# Nanobody variants against an Actinomycetes helix-turn-helix domain-containing protein

Target sequence: MAPADTPGDRAASVSNATSASQFLTVAEVASLMRVSKMTVYRLVHNGELPAVRVGRSFRVHAKAVHDYLETSYFDAG

Starting nanobody, numbered sequentially along the chain: QLQLVESGGGLVQAGGSMRLSCAASRNIELLNMMWHRQAPGKQRELVAKIVLAYIYYADSVKGRFTISRDNTKNTVYLQMNSLKVEDTAVYYCAAASLAYKAAYWGQGTQVTVSS

Structure prediction before any mutation:
């Protein structure tokens, strides 16, 4: 049995990106983007990263993090 | 509102190196910053992108080109090593902002690689 030394293991790790349907805390976003929580708050404040308020905290849809990092800016015009 | 000015282009022999700079008129820390290029008769293509800690390169330049930035100088760089004749193009600095749903482009700088 040697399931661990194939390219499929990396593909399985990439497919875990199904978290795109998931909401993340500011701490989780900061970890994912490899920045401070303060930077995440700045992104939210500046409108670069859409977020929703849930109780006393913010939640960010994983898709929004993905879109920010991948940025698609064709005009809708 | 955002102005981008490229510099550092010129003529270089194949195998040589060149460093492009893109000076921005405002803070760029939170923006998607990119280099594109357009060779004669070809469509403009993304060469490199930097957003926060993440960096992307086109396959044709991986291992030869390096994008970096200095947020204190509002400047993005493209270090180009092992240049090939096919790297000849006008190189454009660009920035994207989701908040403004807009892209900003510099005027471009010519890079010519001679054999």
């Amino acid at each position: 049995m040697a399931p661990a030394d194939t390219p499929g293991d990396r593909a399985a790790s990439v497919s875990n990106a199904t978290s795109a349907s998931q909401f993340l805390t500011v701490a989780e976003v900061a970890s994912l983007m490899r920045v401070s929580k303060m930077t995440v708050y700045r992104l939210v404040h500046n409108g670069e990263l859409p977020a929703v308020r849930v109780g006393r905290s913010f939640r960010v849809h994983a898709k929004a993090v993905h879109d920010y990092l991948e940025t698609s800016y064709f005009d809708a015009g | 509102q955002l102005q981008l000015v490229e510099s550092g282009g010129g003529l270089v022999q194949a195998g040589g190196s060149m460093r492009l700079s893109c000076a921005a008129s405002r803070n760029i820390e939170l923006l998607n910053m990119m280099w594109h290029r357009q060779a004669p008769g070809k469509q403009r293509e993304l060469v490199a992108k930097i957003v926060l800690a993440y960096i992307y390169y086109a396959d044709s330049v991986k291992g030869r080109f390096t994008i970096s930035r200095d947020n204190t100088k509002n400047t993005v760089y493209l270090q180009m090593n092992s240049l090939k004749v096919e790297d000849t193009a006008v190189y454009y600095c660009a920035a994207a902002s989701l908040a403004y749903k807009a892209a900003y482009w510099g005027q471009g700088t010519q890079v010519t690689v001679s054999s």

All structures and changes in binding described here are predictions rather than measurements.

## Round 1: L98R

L98R is computed to make little difference, so the starting design remains the current lead. In CDR3, leucine lies against target Y68, whereas arginine lies against target E48 and P50. Both hydrogen-bond to E48 through their backbone, which may explain why the side chain can be exchanged.

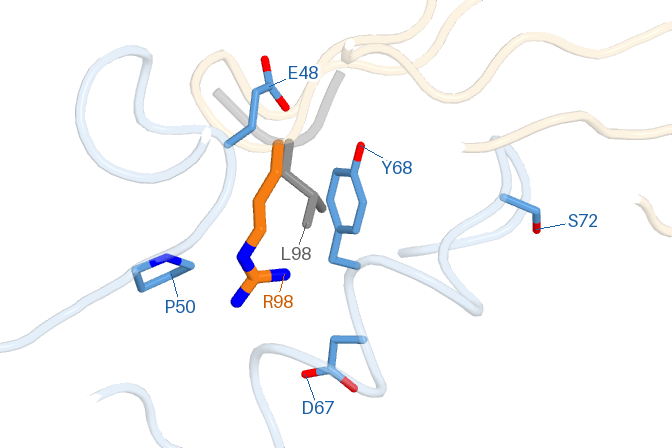
L98R near target E48, P50 and Y68, with the old side chain gray, the new one orange and target residues blue. Only one of the repeated predictions is pictured each time, with dashes for its possible hydrogen bonds; the text goes by what most predictions agree on, which may be fewer bonds.

## Round 2: S97R

S97R is expected to hurt binding and is set aside. The CDR3 serine hydrogen-bonds to target E48, while the arginine variant cannot be placed reliably. A positive charge might seem to suit glutamate, but the fit of a short side chain may matter more.

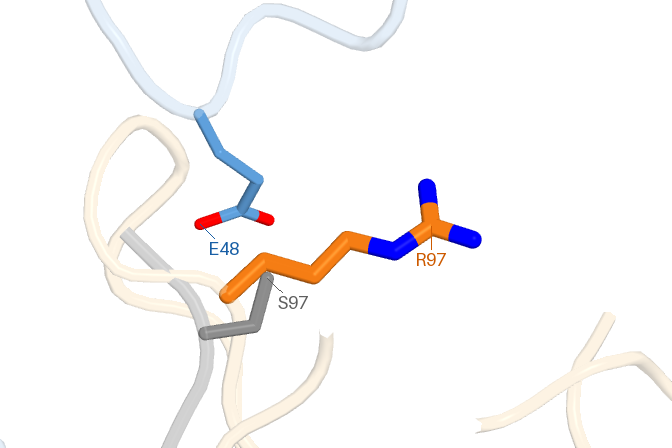
S97R beside target E48.

## Round 3: M34Y

With M34Y, the modelled interface is about as good as before, and methionine stays. This CDR1 position trades packing against target Y73 for a hydrogen bond to the backbone of target T71, while binder W105 picks up target F74. The gains and the loss may cancel.

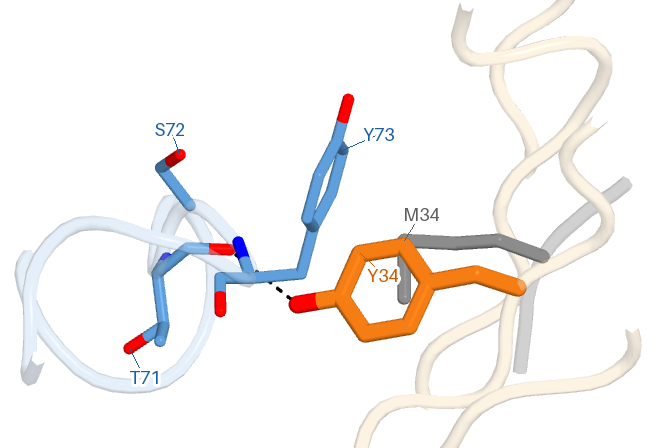
M34Y with target T71, S72 and Y73.

## Round 4: K49V

K49V is predicted to destabilize the complex greatly and is dropped. The CDR2 lysine donates hydrogen bonds to the target backbone at L69 and E70. Valine has neither the reach nor the donor group, a plausible reason why this variant has no well-defined binding mode.

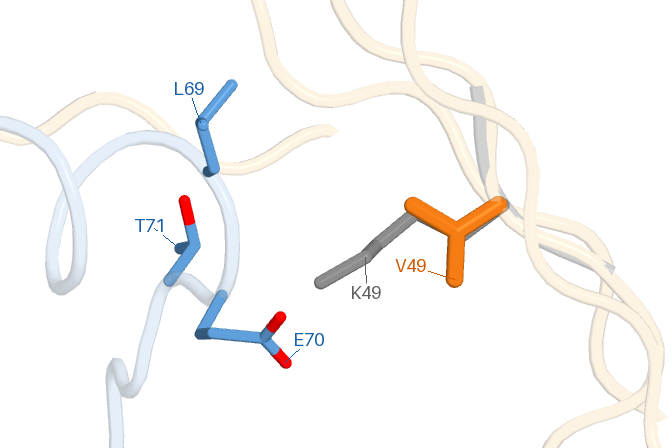
K49V laid onto the earlier design's pose, with target L69, E70 and T71.

## Round 5: Y54H

Y54H leaves predicted binding about level and is not adopted. The CDR2 tyrosine rests on target M33 and L69 and hydrogen-bonds to the backbone of target L32. Histidine keeps the L69 contact and bonds to the M33 backbone instead. The smaller ring seems adequate, although binder M34 loses target Y73 and binder L52 loses target M33.

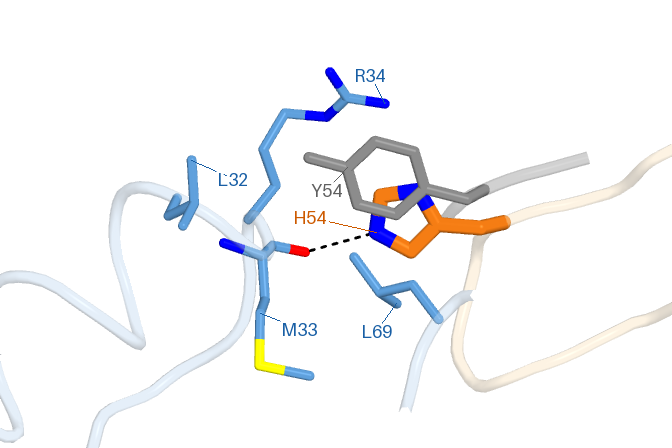
Y54H among target L32, M33, R34 and L69.

## Round 6: S97H

The S97H variant is expected to be a much weaker binder, so serine is retained. Serine's hydrogen bond to target E48 gives way to an uncertain arrangement of the complex. Like arginine, histidine can donate hydrogen bonds, which suggests that the difficulty is size or geometry.

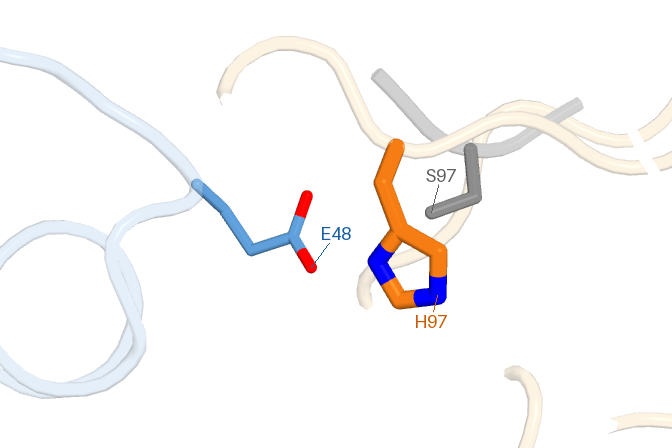
S97H next to target E48.

## Round 7: A53N

A53N is computed to be favorable, and the variant becomes the current lead. The CDR2 alanine only grazes target R34, and asparagine forms no lasting contact with the target. Meanwhile binder M34 loses its packing against target Y73. These contacts do not explain the gain.

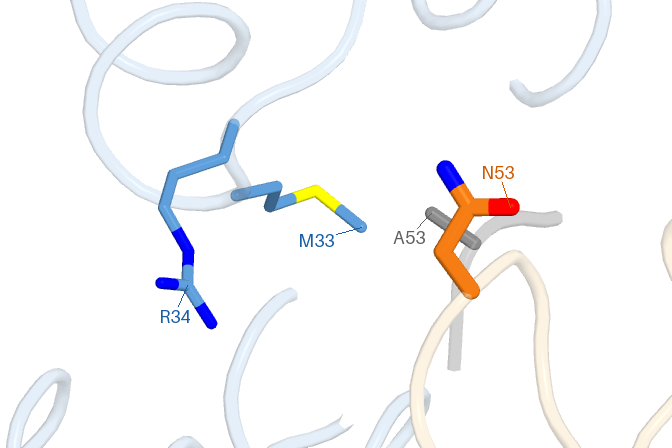
A53N with target M33 and R34.

## Round 8: V51Y+L98R

The modelled interface deteriorates sharply with V51Y+L98R, and neither mutation is kept. In the current lead, V51 sits against target Y68 and L98 engages target E48; the variant yields no dependable structure. Because L98R alone is tolerated in the starting design, crowding by the tyrosine is the likelier cause, though V51Y is not tested separately.

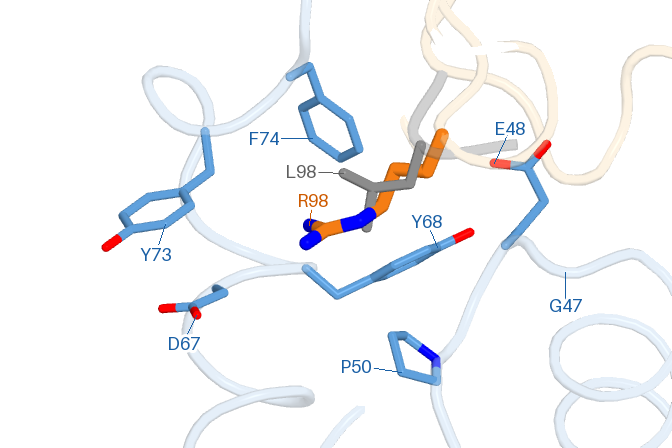
The L98R mutation with target E48, P50, Y68 and Y73.

## Round 9: Y54F+K101A

Y54F+K101A is expected neither to help nor to hurt, and the current lead stands. Phenylalanine gives up tyrosine's hydrogen bond to the backbone of target M33, but still packs against target R10, M33 and L69 and adds D5, P7 and R34. Binder position 101 merely brushes target F74 either way. The tyrosine hydroxyl appears dispensable, at least in this pairing.

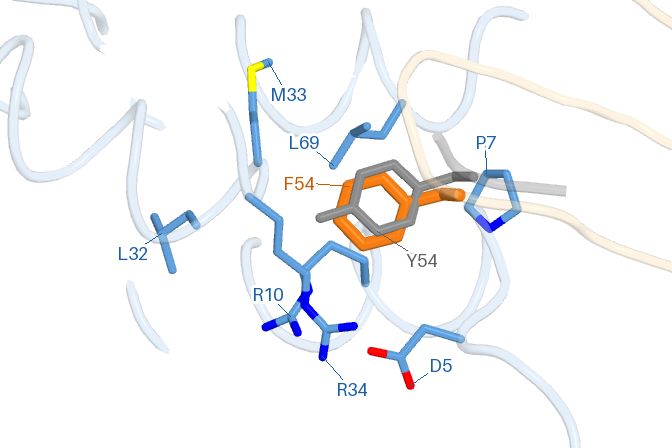
Y54F amid target D5, P7, R10, M33, R34 and L69.

## Round 10: S97D+K101F

S97D+K101F is computed to be highly unfavorable and is discarded. Binder S97 hydrogen-bonds to target E48 and binder K101 has only a glancing contact with target F74, but their replacements cannot be positioned with confidence. Aspartate may repel the glutamate, although a contribution from K101F cannot be excluded.

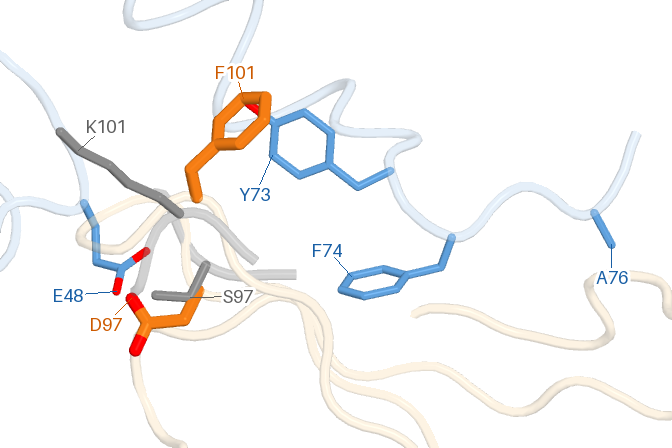
S97D+K101F with target E48, Y73, F74 and A76.

## Round 11: L98H

L98H is predicted to stabilize the complex and joins A53N in the current lead. Histidine preserves leucine's backbone hydrogen bond and packing with target E48, and also reaches target P50. Rings often pack well against proline, which may contribute. Elsewhere, binder Y54 gains target T6, while binder K49 loses its hydrogen bond to the backbone of target L69.

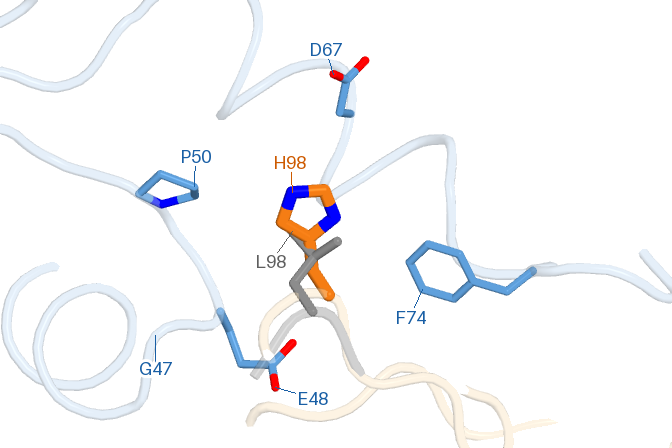
L98H near target G47, E48 and P50.

## Round 12: A103S

Predicted binding is essentially unchanged by A103S, which is not carried forward. The CDR3 alanine scarcely meets target F74, whereas serine hydrogen-bonds to its backbone. Binder K49 also regains its bond to target L69. Lost packing may offset this, as binder L31 leaves target E48 and binder K49 and V51 leave target P7.

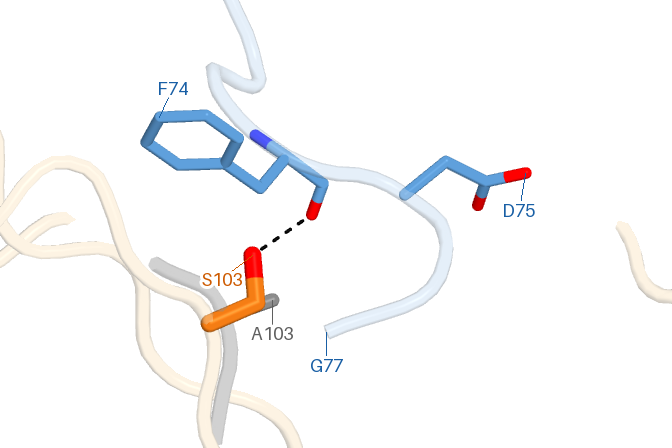
A103S with target F74, D75 and G77.

## Round 13: K49Y

K49Y is expected to hurt binding severely, and lysine stays. In the current lead it simply rests against target P7, yet the tyrosine variant has no trustworthy placement. That contact hardly explains so large an effect. Since valine also fares badly, the site may need a long, flexible, positively charged side chain.

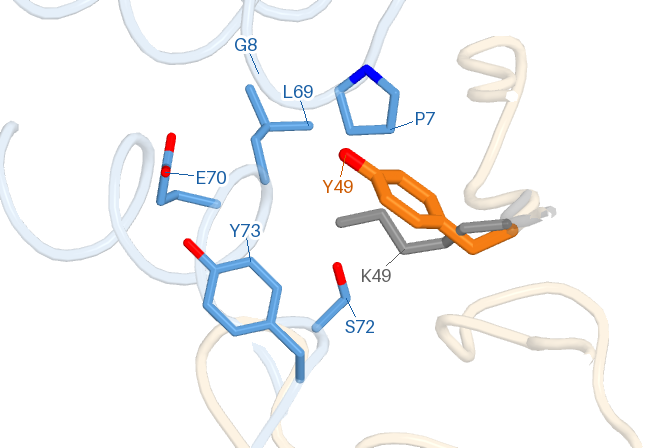
K49Y superposed on the earlier design's pose, with target P7, L69 and E70.

## Round 14: Y54K

With Y54K the modelled interface deteriorates, so the mutation is left behind. Lysine still lies against target M33 and L69, but lacks tyrosine's hydrogen bond to the M33 backbone and its packing with target D5, T6, P7 and R10. Binder K49 and V51 also lose target P7, although K49 bonds to target L69 again and binder L52 meets target V35. Given the tolerance of histidine and phenylalanine, a flat ring seems to be what counts.

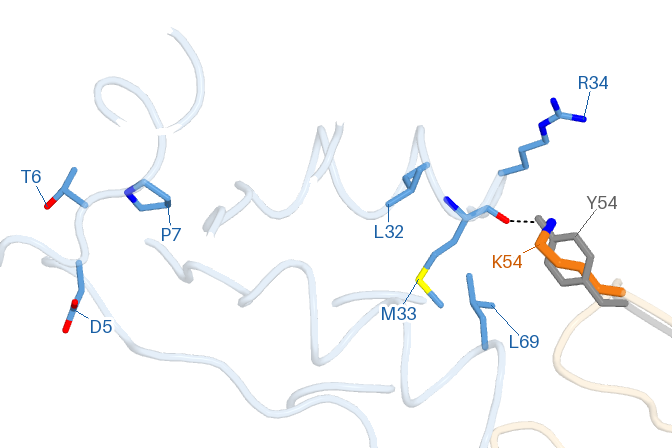
Y54K among target D5, T6, P7, M33 and L69.

## Round 15: S97K+A99T

S97K+A99T is predicted to destabilize the complex markedly and is rejected. In the current lead, S97 bonds to target E48 and A99 lies against target G47; the variant's contacts are too uncertain to describe. Both mutations add bulk where CDR3 meets this target loop, so crowding is plausible, but neither can be singled out.

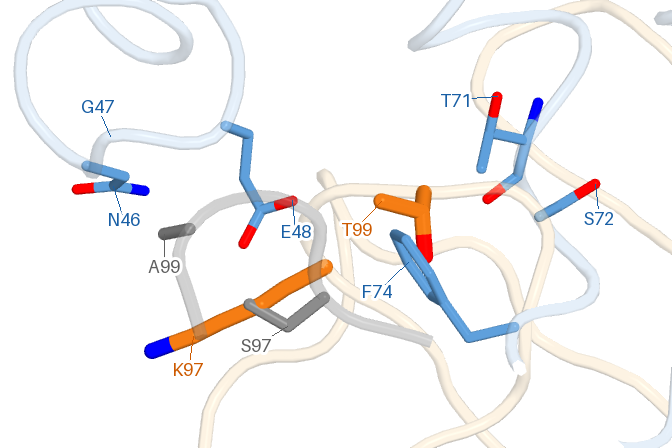
S97K+A99T laid onto the earlier design's pose, with target N46, G47 and E48.

## Round 16: N32P+H98L

The N32P+H98L variant is expected to be a stronger binder and becomes the current lead. In CDR1, asparagine only skims target Y68 and L69, whereas proline packs against target Y68 and T71. The restored leucine keeps histidine's contacts with target E48 and P50 and adds Y73. Binder R44, N53 and Y54 gain hydrogen bonds to the target backbone at A76, R34 and L32, respectively, while some packing near the target's N-terminus is lost.

Only N32P separates this variant from the round 7 lead, which suggests that proline is beneficial, perhaps through closer packing or a stiffer loop.

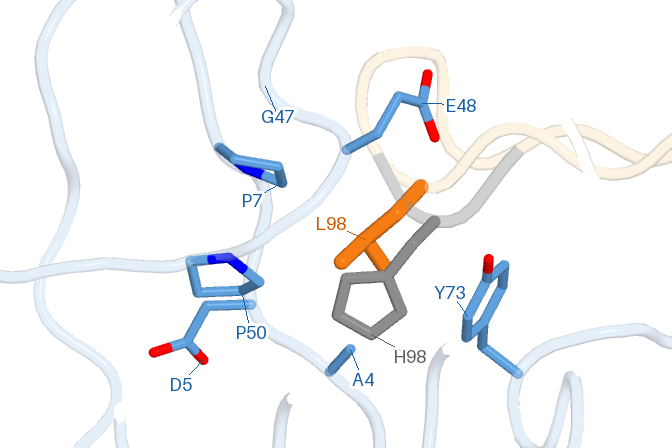
H98L with the old binder laid onto the new pose, showing target E48, P50 and Y73.

## What this target wants from a binder

The best design overall carries N32P+A53N, with position 98 back at leucine, and is expected to be a much stronger binder than the starting nanobody. Its interface is modelled with confidence.

Final sequence: QLQLVESGGGLVQAGGSMRLSCAASRNIELLPMMWHRQAPGKQRELVAKIVLNYIYYADSVKGRFTISRDNTKNTVYLQMNSLKVEDTAVYYCAAASLAYKAAYWGQGTQVTVSS

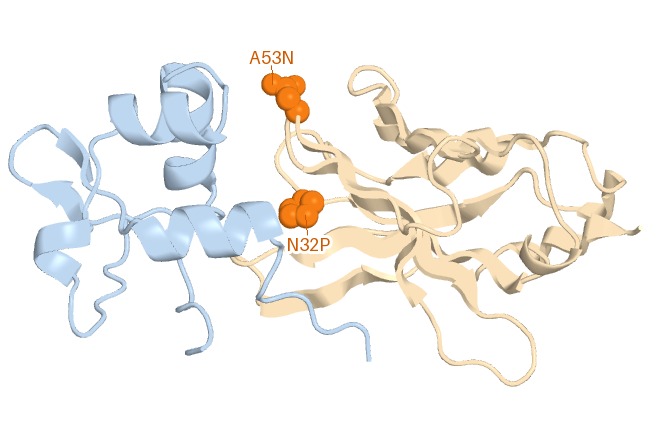
The whole final complex, with the target pale blue, the binder pale orange and the side chains changed by N32P+A53N as orange spheres.

The predictions favor two polar anchors on the binder: a small serine at 97 that hydrogen-bonds to target E48, and a lysine at 49 that reaches target E70 and T71 in the final model. Binder E29 also forms a salt bridge with target R42, though its importance is untested.

Around these, the favored design offers largely nonpolar packing. Compact P32 and V51 meet target Y68, a ring at 54 covers target M33 and L69, and binder M34, H36, A94, A96, A103 and W105 surround target F74. Asparagine is preferred to alanine at binder position 53. Position 98 bonds through its backbone and accommodates leucine, histidine or arginine.

The predictions argue against enlarging S97, replacing K49 with valine or tyrosine, or exchanging the ring at 54 for lysine. Extra bulk at 51 or 99, an acid at 97 and phenylalanine at 101 are also suspect, although each appears only alongside another mutation.